Scientist: The target is a PD-(D/E)XK nuclease domain-containing protein from Thermaceae, possibly just one domain of it: MSASLRERIKFLLEQILKNCGLNDYVVQEEYLSPLGSAIRETGRRVDIAVLRKENGELKPYLYIECKEQKTSGSAEDKLFRALEEAKRDRLLGVHSIVVFSGAGFRQSYERWAMVEGFVREEYADLWFKRFFCRE

The starting minibinder is: MRVLDLDEIEVDREYIRVRPDGEEELIRVIEKIDGSGRDYDVILFYRADGTLHVAEDLQIIPVEDVRRR

Structure prediction before any mutation:
Amino acid sequence: MSASLRERIKFLLEQILKNCGLNDYVVQEEYLSPLGSAIRETGRRVDIAVLRKENGELKPYLYIECKEQKTSGSAEDKLFRALEEAKRDRLLGVHSIVVFSGAGFRQSYERWAMVEGFVREEYADLWFKRFFCRE
Amino acid sequence: MRVLDLDEIEVDREYIRVRPDGEEELIRVIEKIDGSGRDYDVILFYRADGTLHVAEDLQIIPVEDVRRR
């Protein structure tokens, strides 16, 4: 049995934070963002949120959405929504990325995603290391 | 317009990335992954807005080539 993309990314992230000796971060799944949503009244639930300890408070630092499509389907439309939510997060001062994986995305959507700055799962290790560990 | 090969791109320098639709954007290259023995070259870079991106199959040209236009 294989883990979901969210589970794989959470594991990778926690290993990187540990290996780099970074103790000021807390990783939470299904995090209800205090920033709200671009379009949903009920708010925005983030797949993985990294919170940073600042003066005794936990504050959002990095949001990570995980989009996996093993076979073709309607998840491609969700990439556009994910991008708009990530742009809003960044405007409001929280780092935000979308990680994607799976053979089910059409090539044109994958190319568009890479152009727009989504992170392919294969590169997530590199991205997290450079983002957190200053290498 | 001269698209640079991976070995011509230097880390910690600015370049112009040409998007598939022809739009040009300033980037700062942070790391290169050599594609010899692989299907593609990968570049980690900062966009002008400070966001960190990783992408493959990029068209990269010198900043000077754009400024001369």

Colleague: The structures and changes in binding described here are all predictions, not measurements.

Scientist: The first mutant combines E31Q, L52M and E56M in the binder. What do the original residues touch?

Colleague: E31 grazes target L126 and R130. L52 packs against target W127, R130 and F131, with a backbone hydrogen bond to W127. E56 contacts target M114, hydrogen-bonds to Y123 and forms a salt bridge with R120. The mutant is predicted to bind more weakly, with no reliable pose. Losing E56's polar contacts may hurt, but the three effects can't be separated.

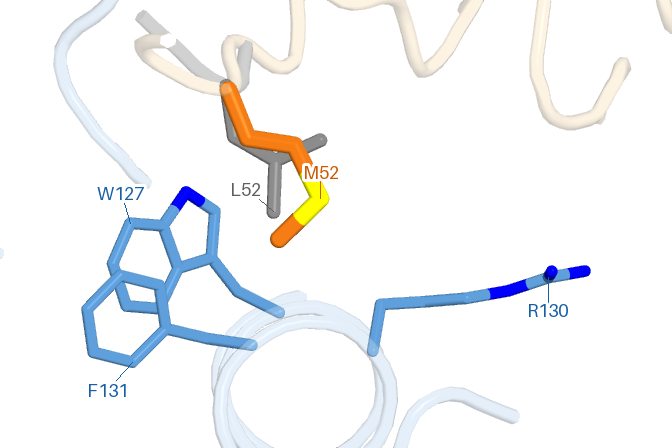
L52M beside target W127, R130 and F131, with the old side chain gray, the new one orange and target residues blue. The close-ups each come from a single predicted structure, whose polar contacts are dashed; only those that persist from model to model count as bonds in the text.

Scientist: What about L44M? That leucine, on the binder's third strand, rests against target L126 and R130.

Colleague: Predicted binding is essentially unchanged, so the starting design stays. Methionine keeps both contacts, probably because it is similarly hydrophobic and flexible enough to fit.

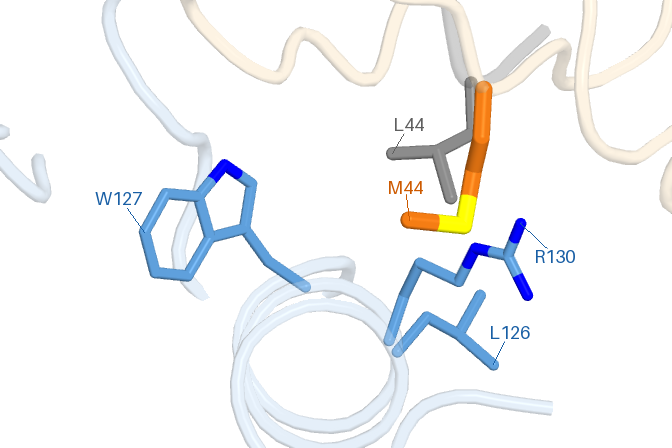
L44M with target L126, W127 and R130.

Scientist: And L44Y, against the same two residues?

Colleague: That is predicted to bind much more weakly, and no convincing pose emerges. A broad, rigid ring with a hydroxyl may not fit where leucine and methionine do.

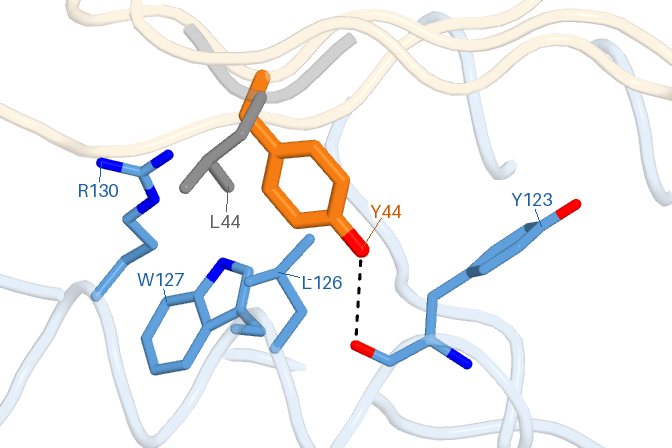
L44Y with target Y123, L126, W127 and R130.

Scientist: On the second strand, I30 lies against target R130. What does I30V do?

Colleague: It is predicted to bind more tightly and becomes the current lead. Valine still touches R130, while binder R17 gains a hydrogen bond to the backbone of target V115, and binder V54 meets target W127. Removing one carbon may let the sheet settle closer.

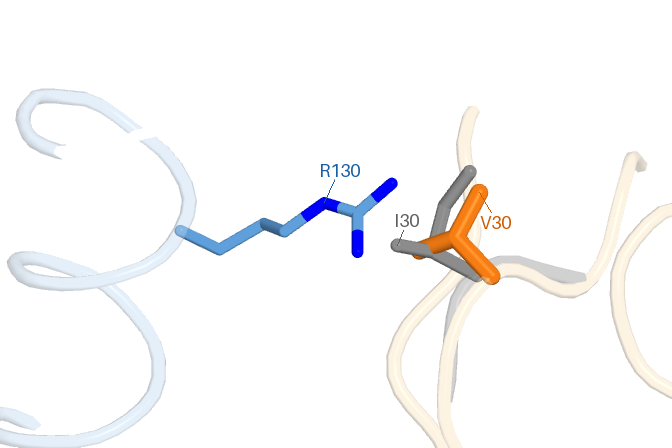
I30V beside target R130.

Scientist: How about A55D, where the fourth-strand alanine only brushes target M114?

Colleague: Much weaker binding is predicted. The binder takes a different pose, with no lasting target contact for the aspartate. A charge beside methionine could be awkward in this sequence, though the contacts don't establish that.

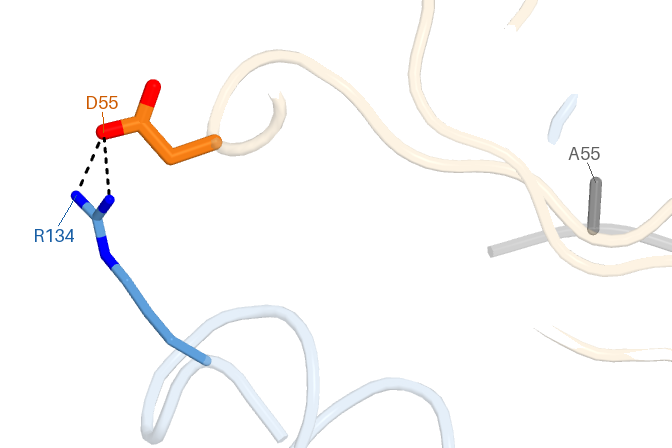
A55D near target R134, with the old binder overlaid on the new pose.

Scientist: Nearby, H53 packs against target G117 and hydrogen-bonds to the backbone of M114. What happens with H53N?

Colleague: The mutant is predicted to bind more weakly. It docks differently, with asparagine making a backbone hydrogen bond to target H95. The histidine ring may help hold the original placement by covering the glycine.

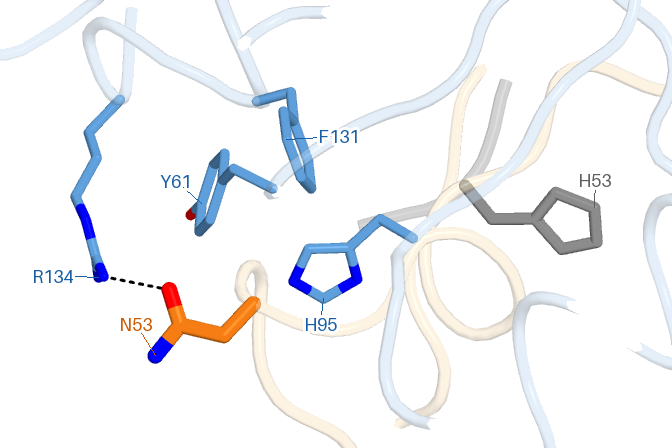
H53N with target Y61, H95, F131 and R134, the old binder overlaid on the new pose.

Scientist: Take L52E, replacing the leucine against target W127, R130 and F131.

Colleague: This is predicted to bind more weakly than the current lead. The pose shifts, and glutamate only skims target R130, F131 and R134. Despite the nearby arginines, a carboxylate probably can't replace hydrophobic packing on aromatic rings.

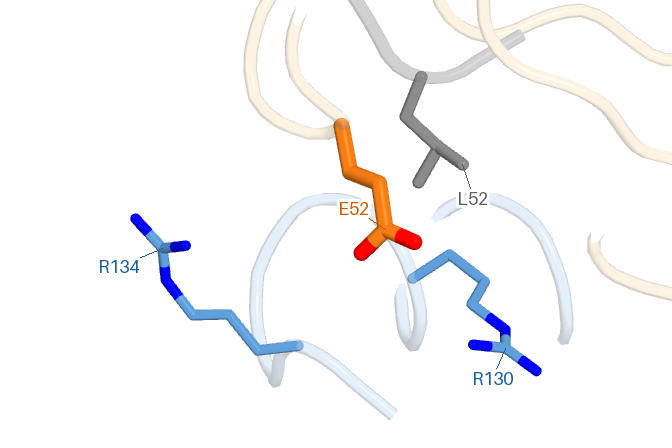
L52E near target R130 and R134, with the old binder overlaid on the new pose.

Scientist: And L44E, at the leucine touching target L126 and R130?

Colleague: The prediction is far weaker binding, without a dependable pose. Burying a charge against L126 is likely costly. Taken with methionine and tyrosine, this suggests the position needs a moderately sized nonpolar side chain.

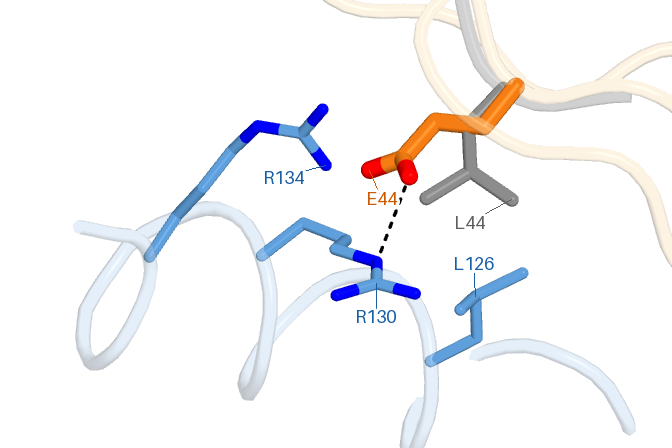
L44E with target L126, R130 and R134.

Scientist: I33, on the second strand, also contacts target L126. How does I33V fare?

Colleague: It is predicted to bind more tightly, so it joins I30V in the current lead. Valine keeps the L126 contact, and nothing in the contacts explains the gain.

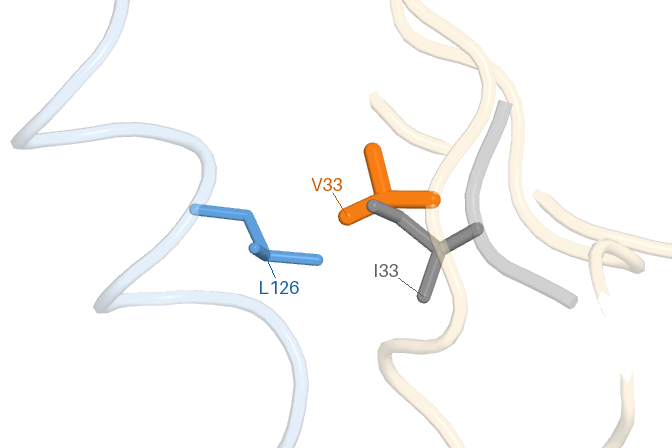
I33V beside target L126.

Scientist: Now V42F, L52V and H53Y together. V42 sits against target Y123, L52 against W127, R130 and F131, and H53 against G117.

Colleague: This mutant is predicted to bind much more weakly and has no credible pose. Two larger rings could crowd the interface while valine leaves a gap, but no single replacement can be blamed.

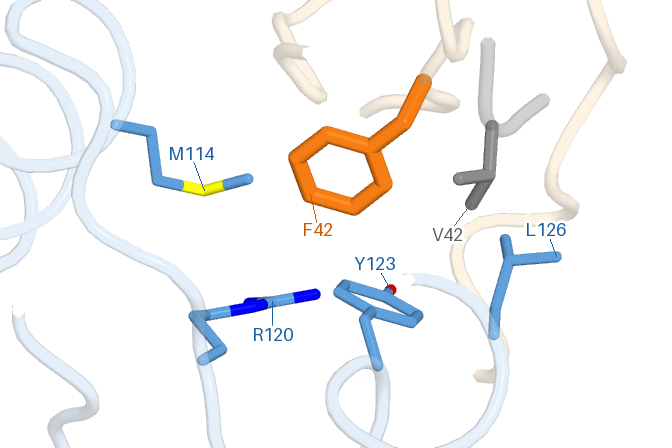
V42F with target M114, R120, Y123 and L126.

Scientist: What about L6F, A55D and D57Q? The loop residues L6 and D57 have no stable target contacts, and A55 grazes target M114.

Colleague: Together they are predicted to bind more tightly, and all three enter the current lead. Q57 packs against target R111 and hydrogen-bonds to it, D55 packs against M114, and F6 stays off the interface. Binder E31 loses a salt bridge to target R130, and binder V54 leaves target W127. A55D alone was strongly unfavorable in an earlier lead, so context matters. Perhaps removing the charge at 57 makes one at 55 tolerable, but credit belongs to the combination.

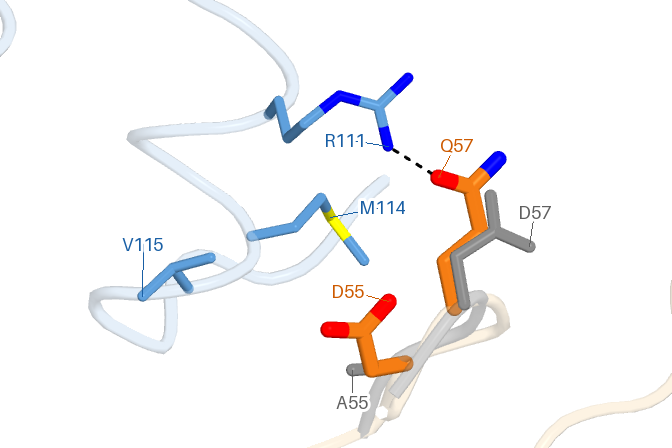
A55D and D57Q with target R111, M114 and V115.

Scientist: Consider R17W, L52Y and V54N. R17 hydrogen-bonds to the backbone of target V115, L52 holds its place on W127, R130 and F131, and V54 touches Y123.

Colleague: Binding is predicted to be far weaker, with no trustworthy pose. Tryptophan may forfeit the hydrogen bond, tyrosine adds bulk, and asparagine puts polarity into a hydrophobic contact. Any of these could contribute.

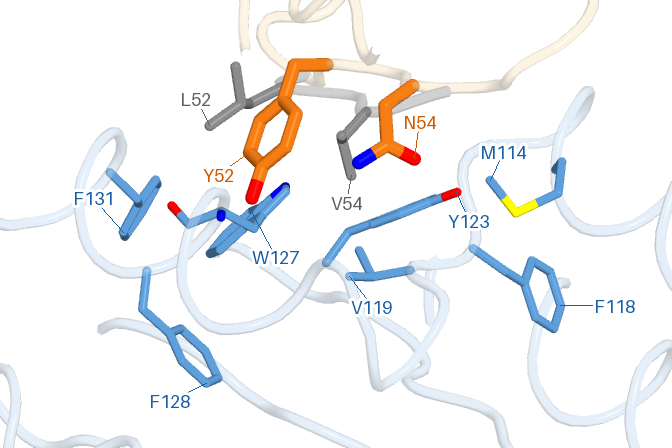
L52Y and V54N with target M114, V119, Y123, W127 and F131, the mutant overlaid on the earlier design's pose.

Scientist: And R19I, V33L and R38N? R19 forms a salt bridge with target E116, and V33 touches target L126. R38, in a loop, contacts target L126, pairs with D125 and hydrogen-bonds to the backbone of E122.

Colleague: The set is predicted to bind more weakly. I19 packs on target V115, L33 keeps L126, and N38 has no lasting contact. Some contacts appear elsewhere, including a hydrogen bond from binder R47 to target V115's backbone, but binder R17 loses its own, and binder E56 loses its polar links to target R120 and Y123. That rearrangement may matter more than either replaced arginine.

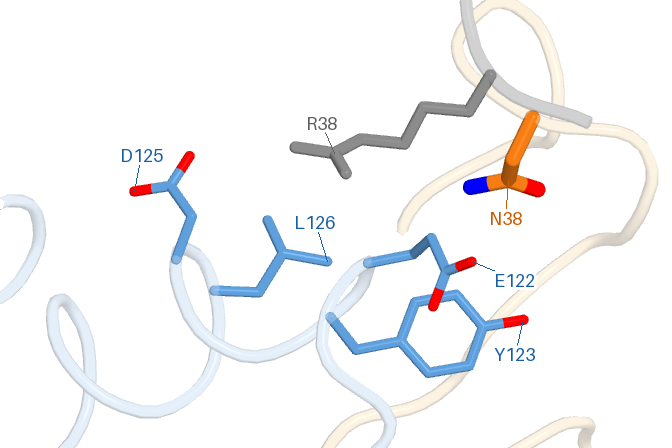
R38N with target E122, Y123, D125 and L126.

Scientist: What about R38H alone, given that arginine's contacts with target E122, D125 and L126?

Colleague: Predicted binding hardly moves, and the current lead stays. Histidine keeps none of those contacts steadily, while binder E31 regains its salt bridge to target R130. Either that compensates, or R38 contributes little.

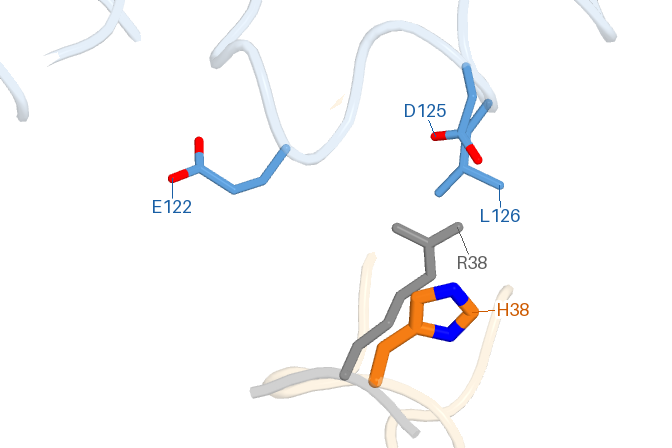
R38H with target E122, D125 and L126.

Scientist: What does V33I do, restoring the original residue against target L126?

Colleague: It is predicted to bind about as well, so valine stays. Isoleucine makes the same contact. Valine's earlier advantage therefore seems uncertain, or dependent on the surrounding sequence.

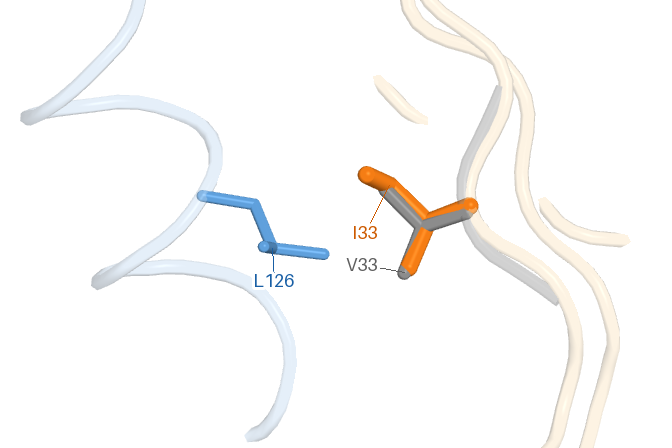
V33I beside target L126.

Scientist: And R38E, reversing the charge that pairs with target D125?

Colleague: There is no appreciable change in predicted binding, and arginine is retained. Glutamate makes no stable contact, and binder Q57 loses its hydrogen bond to target R111. Tolerance of both histidine and glutamate suggests this loop can simply turn toward solvent.

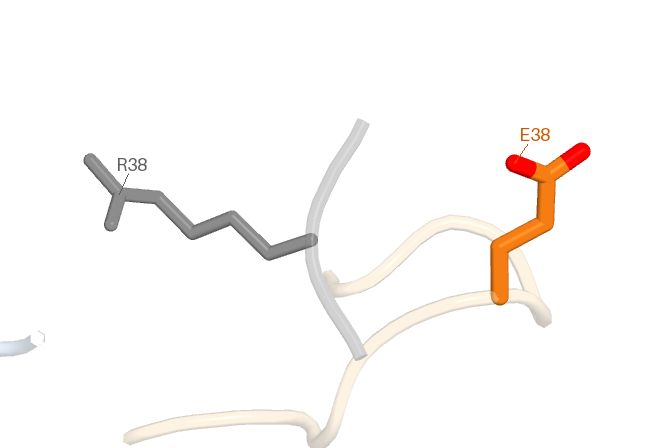
R38E, with the old binder overlaid on the new pose and no target residue close enough to draw.

Scientist: V30 packs against target R130 and makes a backbone hydrogen bond to it. What about V30G?

Colleague: That is predicted to bind much more weakly, with no reliable pose. Valine improved on isoleucine, but glycine removes the side chain altogether and favors strands poorly, so both packing and backbone geometry probably suffer.

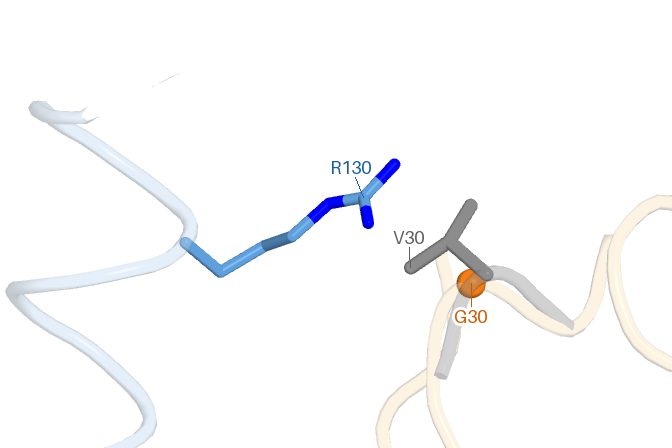
V30G beside target R130, with the mutant overlaid on the earlier design's pose.

Scientist: How about R19M, at the first-strand arginine paired with target E116?

Colleague: Predicted binding stays level, so it isn't adopted. Methionine just grazes target V115. The salt bridge appears dispensable, perhaps because water competes for those charges.

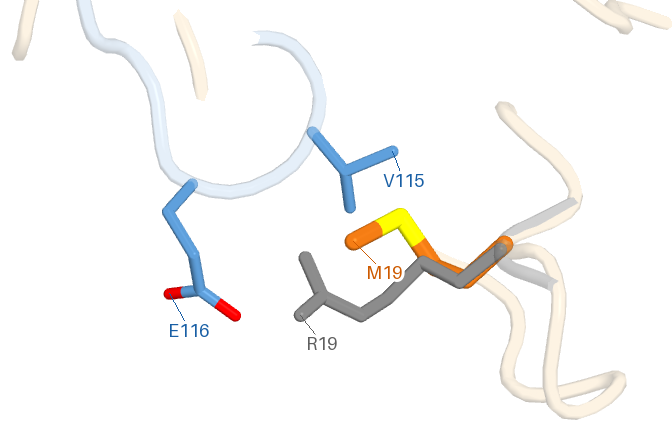
R19M with target V115 and E116.

Scientist: Which design comes out best overall?

Colleague: The one carrying L6F, I30V, I33V, A55D and D57Q. It is predicted to bind much more tightly than the start, with a confidently modelled interface: MRVLDFDEIEVDREYIRVRPDGEEELIRVVEKVDGSGRDYDVILFYRADGTLHVDEQLQIIPVEDVRRR

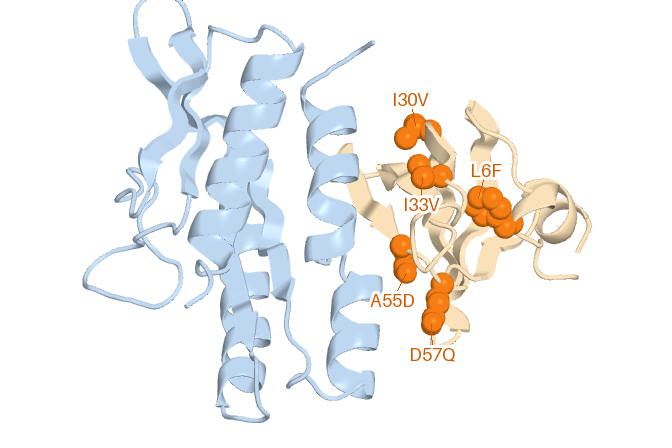
The final complex, with the target pale blue, the binder pale orange and side chains that differ from the start as orange spheres.

Scientist: So what does this target want from a binder?

Colleague: The predictions favor a sheet laying compact hydrophobic side chains against target Y123, L126, W127, R130 and F131. In the binder, that means valine at 30, valine or isoleucine at 33, leucine or methionine at 44, and leucine at 52, with histidine at 53 covering target G117. Binder V42, V54 and E56 surround target Y123, though they were only replaced in combinations. Q57 reaches target R111, and D55 is favored only alongside Q57 and F6.

The salt bridges from binder positions 19 and 38 look optional. The predictions argue against glutamate at 44 or 52, tyrosine at 44, asparagine at 53, glycine at 30, and aspartate at 55 on its own.